# Designing a minibinder for a bacterial cupin

The target is a bacterial cupin type-2 domain-containing protein.

Target sequence: MTTIPKIPRRIVTGHKNGKSVIAEDAIVNNVSEDFPGLVISDIWSTDSMPVDLEKETRIPNTAIPHTPVNGSYFRYVHIPPDKDLGIMPTSAGEPHPLMHQTQTLDYIIILSGEIYLILEEGETLLKAGDIVVQRGTNHAWSNRSDTPCIQLAILLDAKK

Starting binder sequence: SDEKYARAAVKFFKGKVKVAKEKGREEAALRFIQKQLDLFRALKGLPPDPEGFRELRAALQRDASEEEVLRLLKKLLGDHPDEPVIVMYV

Predicted starting complex, target first:
């Protein structure tokens, strides 16, 4: 049985002499851990719609870049338990310290483990196989378990 | 209250530095905090404030009281103390 890894293998296809080929096959190397224990692997980005298939990714190394205007961002996130991030259980009425929002539409899949999605009103436990469509809402991720959660996210630049 | 996000950030920053000290990663935690506050200020059109961060850093390193850390943090947040402090794409 294969464990879902902390940092993924990425395969990128392309063309050589007009034929489809594997252009890259490697463990992702555009990885950041600015928040110690929280590991973000940046997989791909696009900066136009329709997508320009001739354009390669331009993800800055070790950065947490904004989703490109009219574009998208594809990332793979290893989220450790809150206690390992230095986050104490919150009291009633206190917001989670990592509440944030972006002006994006996010497709989020939980690949392994479990995690709470916290909104301003309400929260829900997500487990492997669950899917979230996040419509630019103020939110936080809270891993109240003893094991890491692996989250896959595709962020699409959005307008109000 | 008007200060709920700032108070949540204080507890988080203090906890983050404590855990990082135990793991020998204090400087990484402090750099992360600085990056988050620099981003917050830039998004609000505020100039860099390295002296303000130096004061907050020193207070976090000595595990100063929540009240003292909150006072120093509020100086860095300017006129926007009741907003989410941390900017993340997770």
């Amino acid at each position: 049985m294969t464990t879902i890894p902390k940092i993924p293998r990425r395969i990128v296809t392309g063309h050589k002499n007009g034929k489809s080929v594997i252009a890259e096959d490697a463990i992702v190397n555009n990885v950041s851990e600015d928040f110690p224990g929280l590991v973000i692997s940046d997989i791909w980005s696009t900066d136009s719609m329709p997508v320009d298939l001739e354009k390669e990714t331009r993800i800055p190394n070790t950065a947490i870049p904004h989703t490109p205007v009219n574009g998208s961002y594809f990332r793979y996130v290893h989220i450790p338990p809150d206690k390992d991030l230095g986050i104490m259980p919150t009291s009633a009425g206190e917001p989670h310290p990592l509440m944030h929002q972006t002006q994006t539409l996010d497709y989020i899949i939980i690949l392994s483990g479990e995690i709470y999605l916290i909104l301003e009103e309400g929260e829900t436990l997500l487990k492997a196989g669950d899917i979230v469509v996040q419509r630019g809402t103020n939110h936080a991720w809270s891993n109240r378990s003893d094991t890491p959660c692996i989250q896959l996210a595709i962020l699409l630049d959005a307008k109000k | 209250s008007d200060e709920k996000y700032a108070r949540a950030a204080v507890k988080f920053f203090k906890g983050k530095v404590k855990v990082a000290k135990e793991k020998g990663r204090e400087e990484a935690a402090l750099r992360f905090i600085q990056k988050q506050l620099d981003l917050f200020r830039a998004l609000k059109g505020l100039p860099p404030d390295p002296e303000g961060f130096r004061e907050l850093r020193a207070a976090l390193q000595r595990d100063a009281s929540e009240e003292e850390v909150l006072r120093l943090l509020k100086k860095l947040l300017g006129d926007h103390p009741d907003e989410p402090v941390i900017v993340m794409y997770v």

All structures and binding effects described here come from prediction, and none from a laboratory test.

## Helix 1 of the binder

Problem: With F12L, would the binder be predicted to hold the target more firmly?

Solution: No, about as firmly as before, so the starting design remains the template, the best design so far. The binder's Phe12, in helix 1, nestles among the target's Phe35, Ile87, Pro97 and Leu98. The smaller leucine reaches only Pro97, and the contacts do not explain why this costs so little.

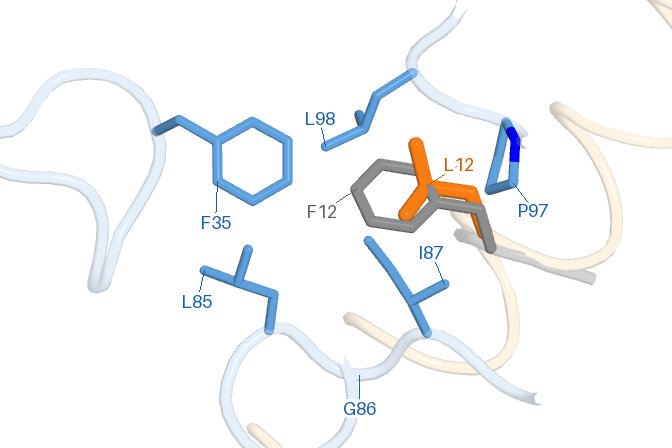
F12L near the target's Phe35, Ile87, Pro97 and Leu98, with the old side chain gray, the new one orange and target residues blue. In every panel, a dashed line is a polar contact in that particular model; the text goes by what most predictions agree on, which may be fewer bonds.

Problem: Should I expect Y5M to boost binding?

Solution: No, expect little change, and the template stays. The binder's Tyr5 lies against the target's Pro95 and Met99 and hydrogen-bonds to Asn138. Methionine lacks the hydroxyl and keeps only Pro95, suggesting that the other contacts are dispensable here.

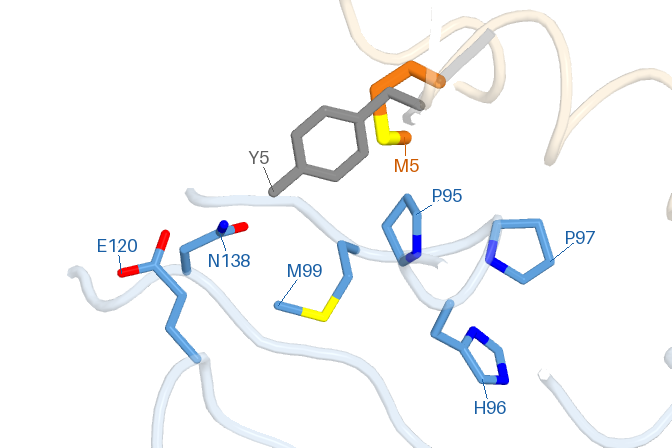
Y5M with the target's Pro95, Met99 and Asn138.

Problem: Is the K4V/K11H mutant predicted to be a weaker or stronger partner?

Solution: Apparently neither, so it is set aside. The binder's Val4 touches the target's Pro95, as Lys4 does. His11 replaces Lys11's salt bridge to the target's Glu94 with a hydrogen bond and close packing, perhaps an even trade.

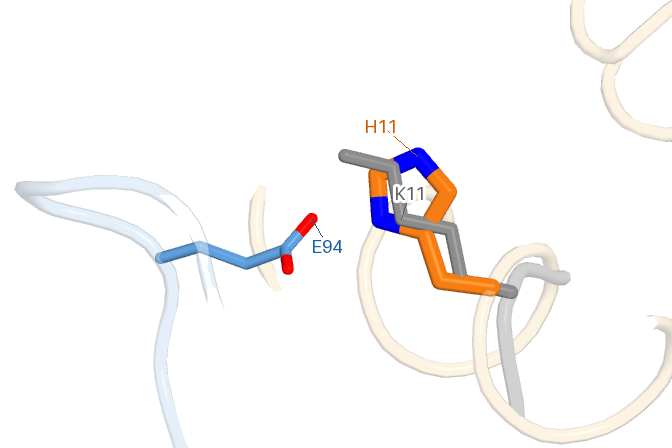
K11H beside the target's Glu94.

## The C-terminal loop and helix 2

Problem: Could P84V cost the binder some of its predicted grip?

Solution: Yes, the modelled grip loosens sharply, and the mutation is dropped. Pro84, in the binder's C-terminal loop, rests on the target's Met99. With valine, the binder can no longer be placed reliably. Proline restricts the backbone, so it may hold this loop in a shape that fits.

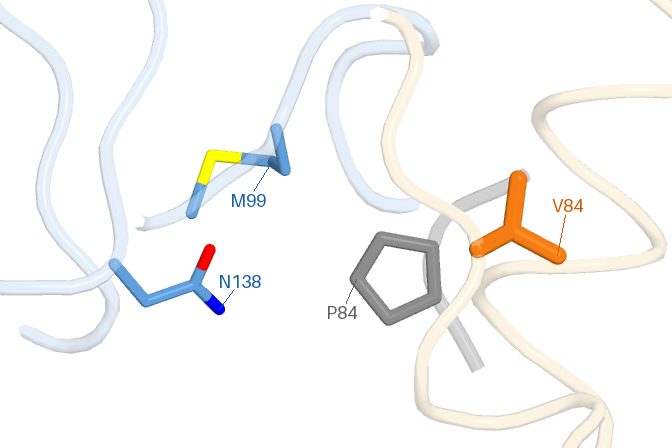
P84V near the target's Met99 and Asn138.

Problem: With F32Y and V90G, would the binder be predicted to hold on more firmly?

Solution: No, about as firmly, and the template stands. In helix 2, the binder's Tyr32 keeps Phe32's contacts with the target's Asp34 and Phe35 and adds Pro36. At the binder's tip, Gly90 gives up Val90's contact with the target's Val77 and its backbone hydrogen bond to His100, but retains those to His139 and Trp141. Bonding through the backbone may explain why the side chain can go.

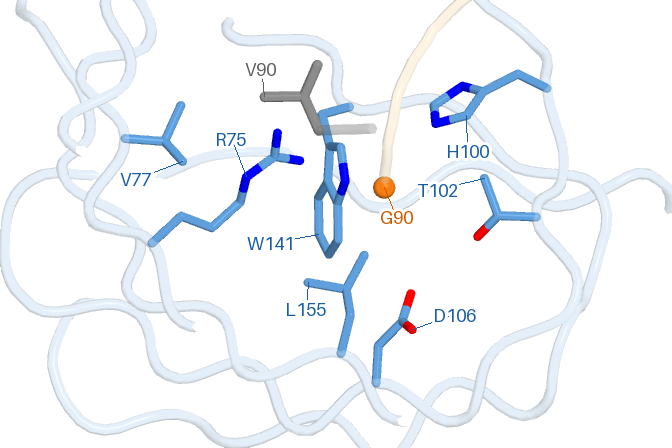
V90G among the target's Val77, His100 and Trp141.

Problem: Should I expect A28I with F32H to boost binding?

Solution: No, expect much the same, so neither is kept. The binder's residue 28, in helix 2, makes no lasting contact as alanine or isoleucine. Its His32 loses the target's Phe35 but touches Pro36 and hydrogen-bonds to the backbone of Asp34. The binder's Gln36 now meets Phe35, possibly compensating.

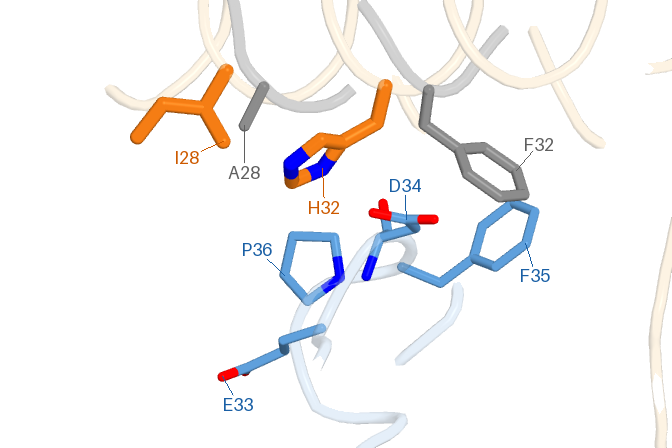
F32H and A28I near the target's Asp34, Phe35 and Pro36.

## Side chains along both helices

Problem: Is the A8L/F12W mutant predicted to be a weaker or stronger partner?

Solution: Weaker, it appears, and it is discarded. In the template, the binder's Ala8 sits against the target's Pro95, one helical turn from Phe12 and its hydrophobic patch. The mutant yields no dependable bound structure. Enlarging both side chains may crowd this face, though neither can be blamed alone.

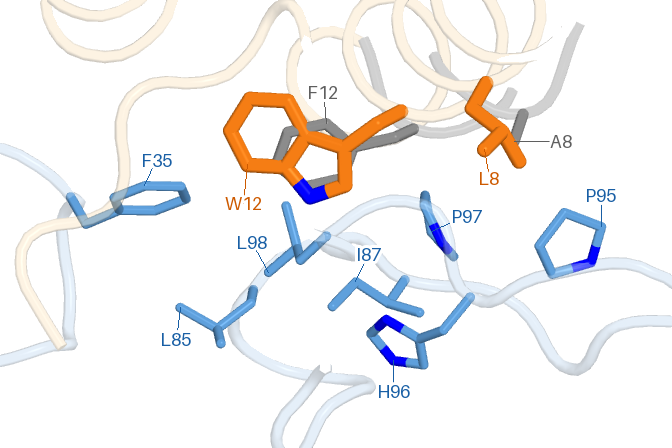
F12W and A8L near the target's Phe35, Pro95, Pro97 and Leu98.

Problem: Could A28Q with L43Q cost the binder some of its predicted grip?

Solution: No, the modelled grip tightens, and this mutant becomes the template. Neither original helix 2 residue touches the target consistently. Now the binder's Gln28 reaches the target's Pro36, while Gln43 grazes His66. The binder's Tyr89 also gains packing against the target's Ile40 and Arg75, losing it against His66 and Thr102. Glutamine's length and polarity may suit these edge positions, but the two effects cannot be separated.

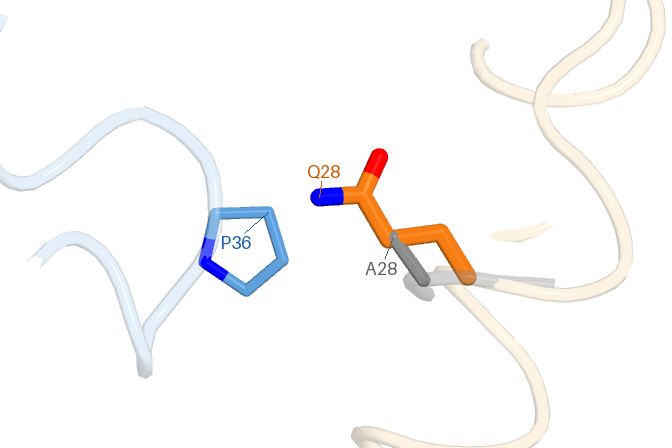
A28Q beside the target's Pro36.

Problem: With F12W and G78E, would the binder be predicted to hold on more firmly?

Solution: No, less firmly, so the template is unchanged. The binder's Trp12 keeps phenylalanine's partners and hydrogen-bonds to the backbone of the target's Leu85, while loop residue 78 stays out of contact. However, the binder's Pro84 loses the target's Met99 and His100. Either the larger ring or the loss of a flexible glycine could be displacing the loop.

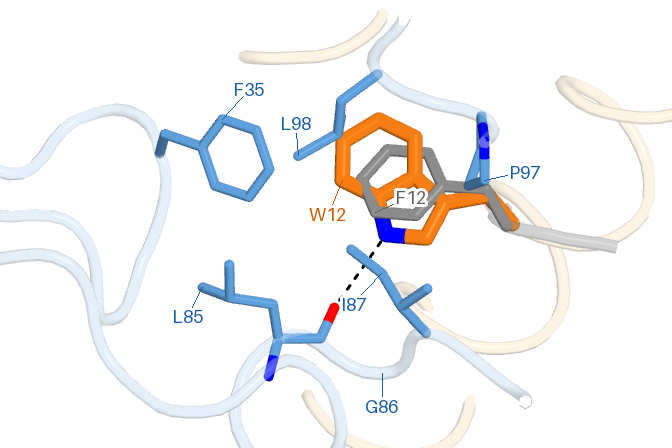
F12W among the target's Phe35, Leu85, Ile87, Pro97 and Leu98.

## The C-terminal loop and helix 1

Problem: Should I expect M88T with Y89M to boost binding?

Solution: No, expect a decline, and both are dropped. The binder's Met88 lies against the target's Phe35, Leu98 and His100, and its Tyr89 against Ile40, Ile64, Pro65 and Arg75. In the mutant they roughly swap sides: Thr88 touches Ile64, and Met89 meets Phe35 and His100. The backbone hydrogen bond to Arg75 survives, but the smaller pair probably fills the site less well.

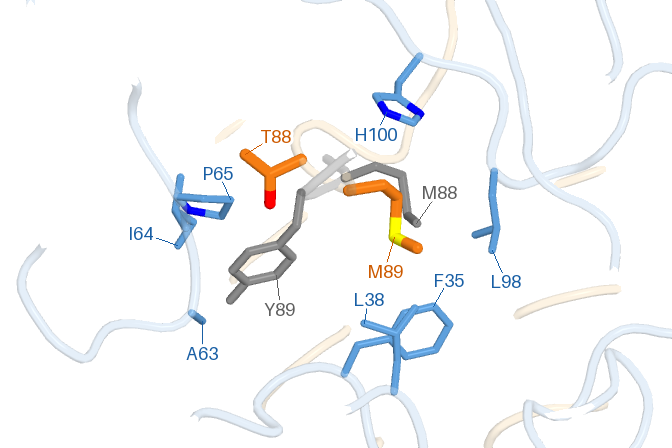
Y89M and M88T near the target's Phe35, Ile64, Pro65, Leu98 and His100.

Problem: Is the G15N mutant predicted to be a weaker or stronger partner?

Solution: Stronger, it appears, and it takes over as the template. The binder's Gly15, in helix 1, only brushes the target's Gly86. Asparagine hydrogen-bonds to that residue's backbone and leans on the target's Met88, while the binder's Phe12 also gains contact with Gly86. A short amide seems well matched to this exposed backbone.

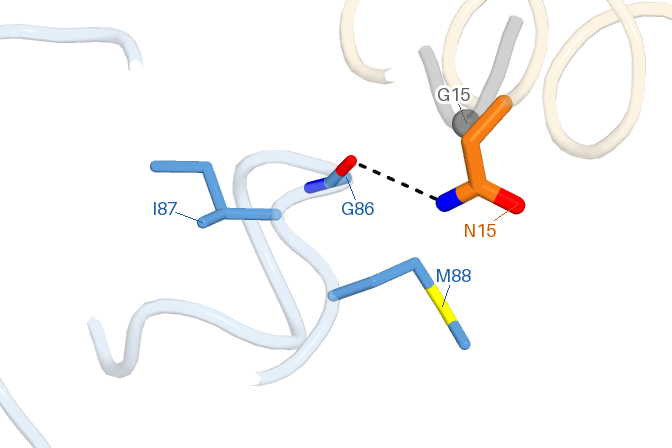
G15N beside the target's Gly86, Ile87 and Met88.

Problem: Could F12Y with P84F cost the binder some of its predicted grip?

Solution: Yes, the modelled grip loosens greatly, and the template stays. The binder's Tyr12 keeps most of phenylalanine's partners but loses the target's Phe35. Phe84 makes no lasting contact, whereas Pro84 touches the target's Met99 and His100. Given P84V, losing proline is the likelier cause, although Tyr12 may contribute.

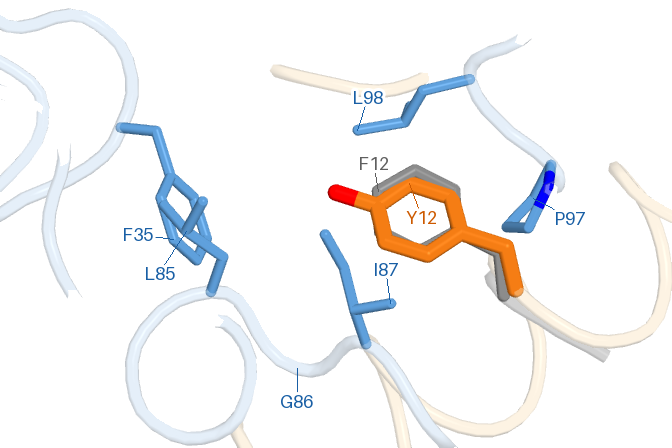
F12Y near the target's Phe35, Gly86, Ile87, Pro97 and Leu98.

## Around the binder's tip

Problem: With F32I and V90S, would the binder be predicted to hold on more firmly?

Solution: No, less firmly, so neither is kept. The binder's Ile32 touches the target's Phe35 and Pro36, as Phe32 does. Ser90 keeps the backbone hydrogen bond to the target's His100, adds one to Trp141 and touches Leu155. Yet the binder's Val87, Met88 and Tyr89 lose the target's Pro65, Phe35 and Ala63, respectively, which may outweigh the gains.

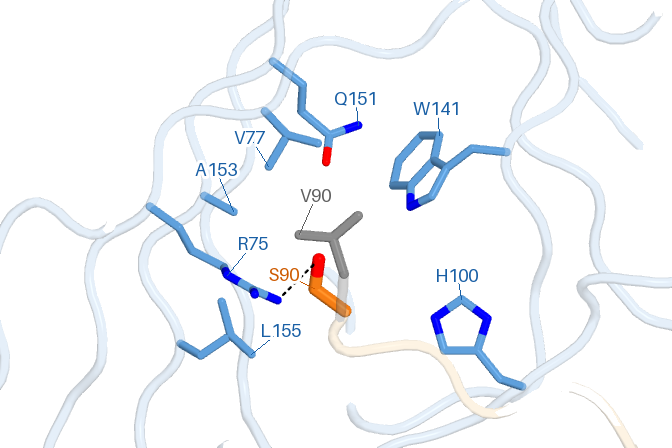
V90S among the target's His100, Trp141 and Leu155.

Problem: Should I expect V87Y with Y89R to boost binding?

Solution: No, expect a decline, and the template stands. The binder's Tyr87 keeps valine's contact with the target's Pro65, hydrogen-bonds to its backbone and reaches His66. Arg89 forms salt bridges with the target's Asp34 and Asp42 and a hydrogen bond with Ser32, but loses tyrosine's contacts with Ala63 and Ile64. It also sits near the target's positive Arg75. Repulsion and lost packing are plausible causes, though Tyr87 may share responsibility.

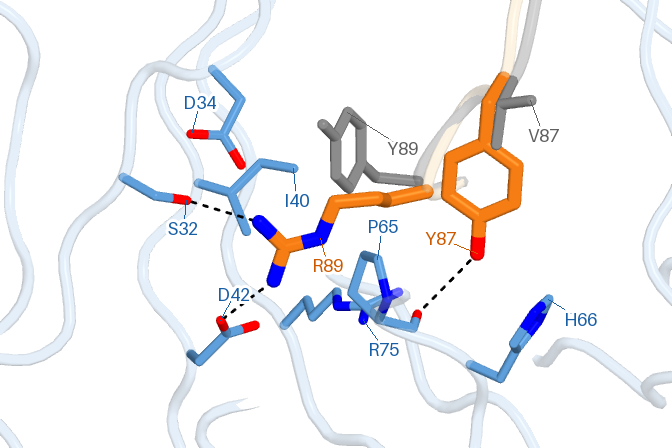
Y89R and V87Y near the target's Asp34, Asp42, Pro65, His66 and Arg75.

## The rim near the target's Leu85 and Gly86

Problem: Is the V19L/P81S mutant predicted to be a weaker or stronger partner?

Solution: Stronger, it appears, making it the new template. The binder's Val19, in helix 1, has no lasting contact, and the longer leucine just skims the target's Gly86. Loop residue 81 makes no steady contact as proline or serine. These contacts do little to explain the gain.

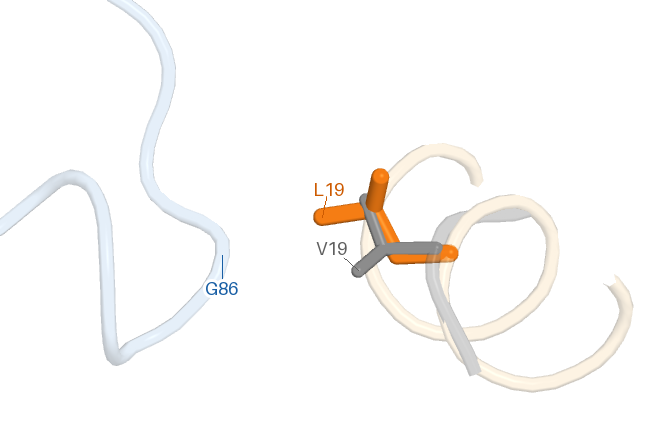
V19L beside the target's Gly86.

Problem: Could K16L with V87P cost the binder some of its predicted grip?

Solution: No, the modelled grip stays about the same, and the template is retained. The binder's Leu16 trades lysine's hydrogen bond to the backbone of the target's Leu85 for hydrophobic contact with Leu85 and Phe35. Pro87, like valine, rests on the target's Pro65. The binder's Phe12 loses the target's Phe35 and Gly86, so gains and losses may cancel.

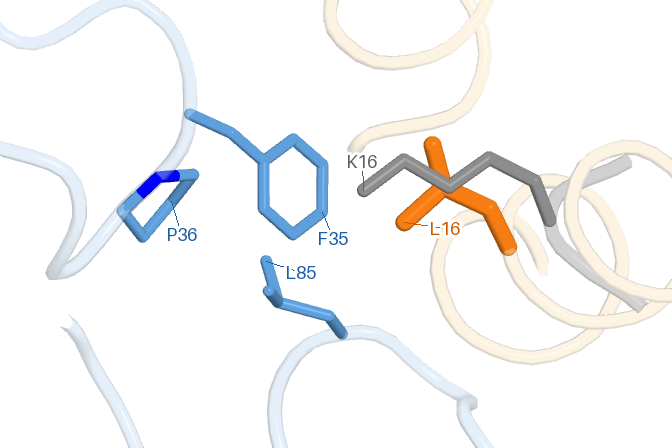
K16L near the target's Phe35 and Leu85.

## What this target wants

The best design overall carries G15N, V19L, A28Q, L43Q and P81S. It is predicted to bind far better than the starting design, and its interface is modelled with confidence.

Final binder sequence: SDEKYARAAVKFFKNKVKLAKEKGREEQALRFIQKQLDLFRAQKGLPPDPEGFRELRAALQRDASEEEVLRLLKKLLGDHSDEPVIVMYV

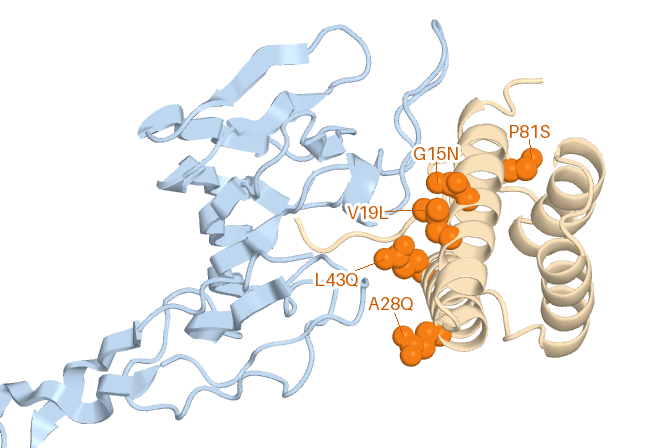
The final complex, with the target pale blue, the binder pale orange and side chains that differ from the start as orange spheres.

The predictions favor preserving the binder's C-terminal loop. That means proline at 84 against the target's Met99 and His100, a long hydrophobic side chain at 88 against Phe35 and Leu98, and an uncharged aromatic at 89 beside Ile64, Pro65 and Arg75. Residue 90 bonds mainly through its backbone. Of these preferences, only Pro84 is tested alone.

In the binder's helix 1, the predictions favor a small residue at 8, phenylalanine or leucine at 12, and asparagine at 15 to reach the backbone of the target's Gly86. In helix 2, they favor the glutamine pair at 28 and 43 and tolerate several rings at 32. Leu19 and Ser81 help as a pair, for unclear reasons, while positions 4, 5, 11 and 16 appear forgiving.

Above all, the predictions argue against replacing the binder's Pro84. Judging from paired mutations, they also discourage tryptophan at 12, smaller residues at 88 and 89, and a positive charge beside the target's Arg75. Added hydrogen bonds or salt bridges do not ensure better predicted binding when existing packing is lost.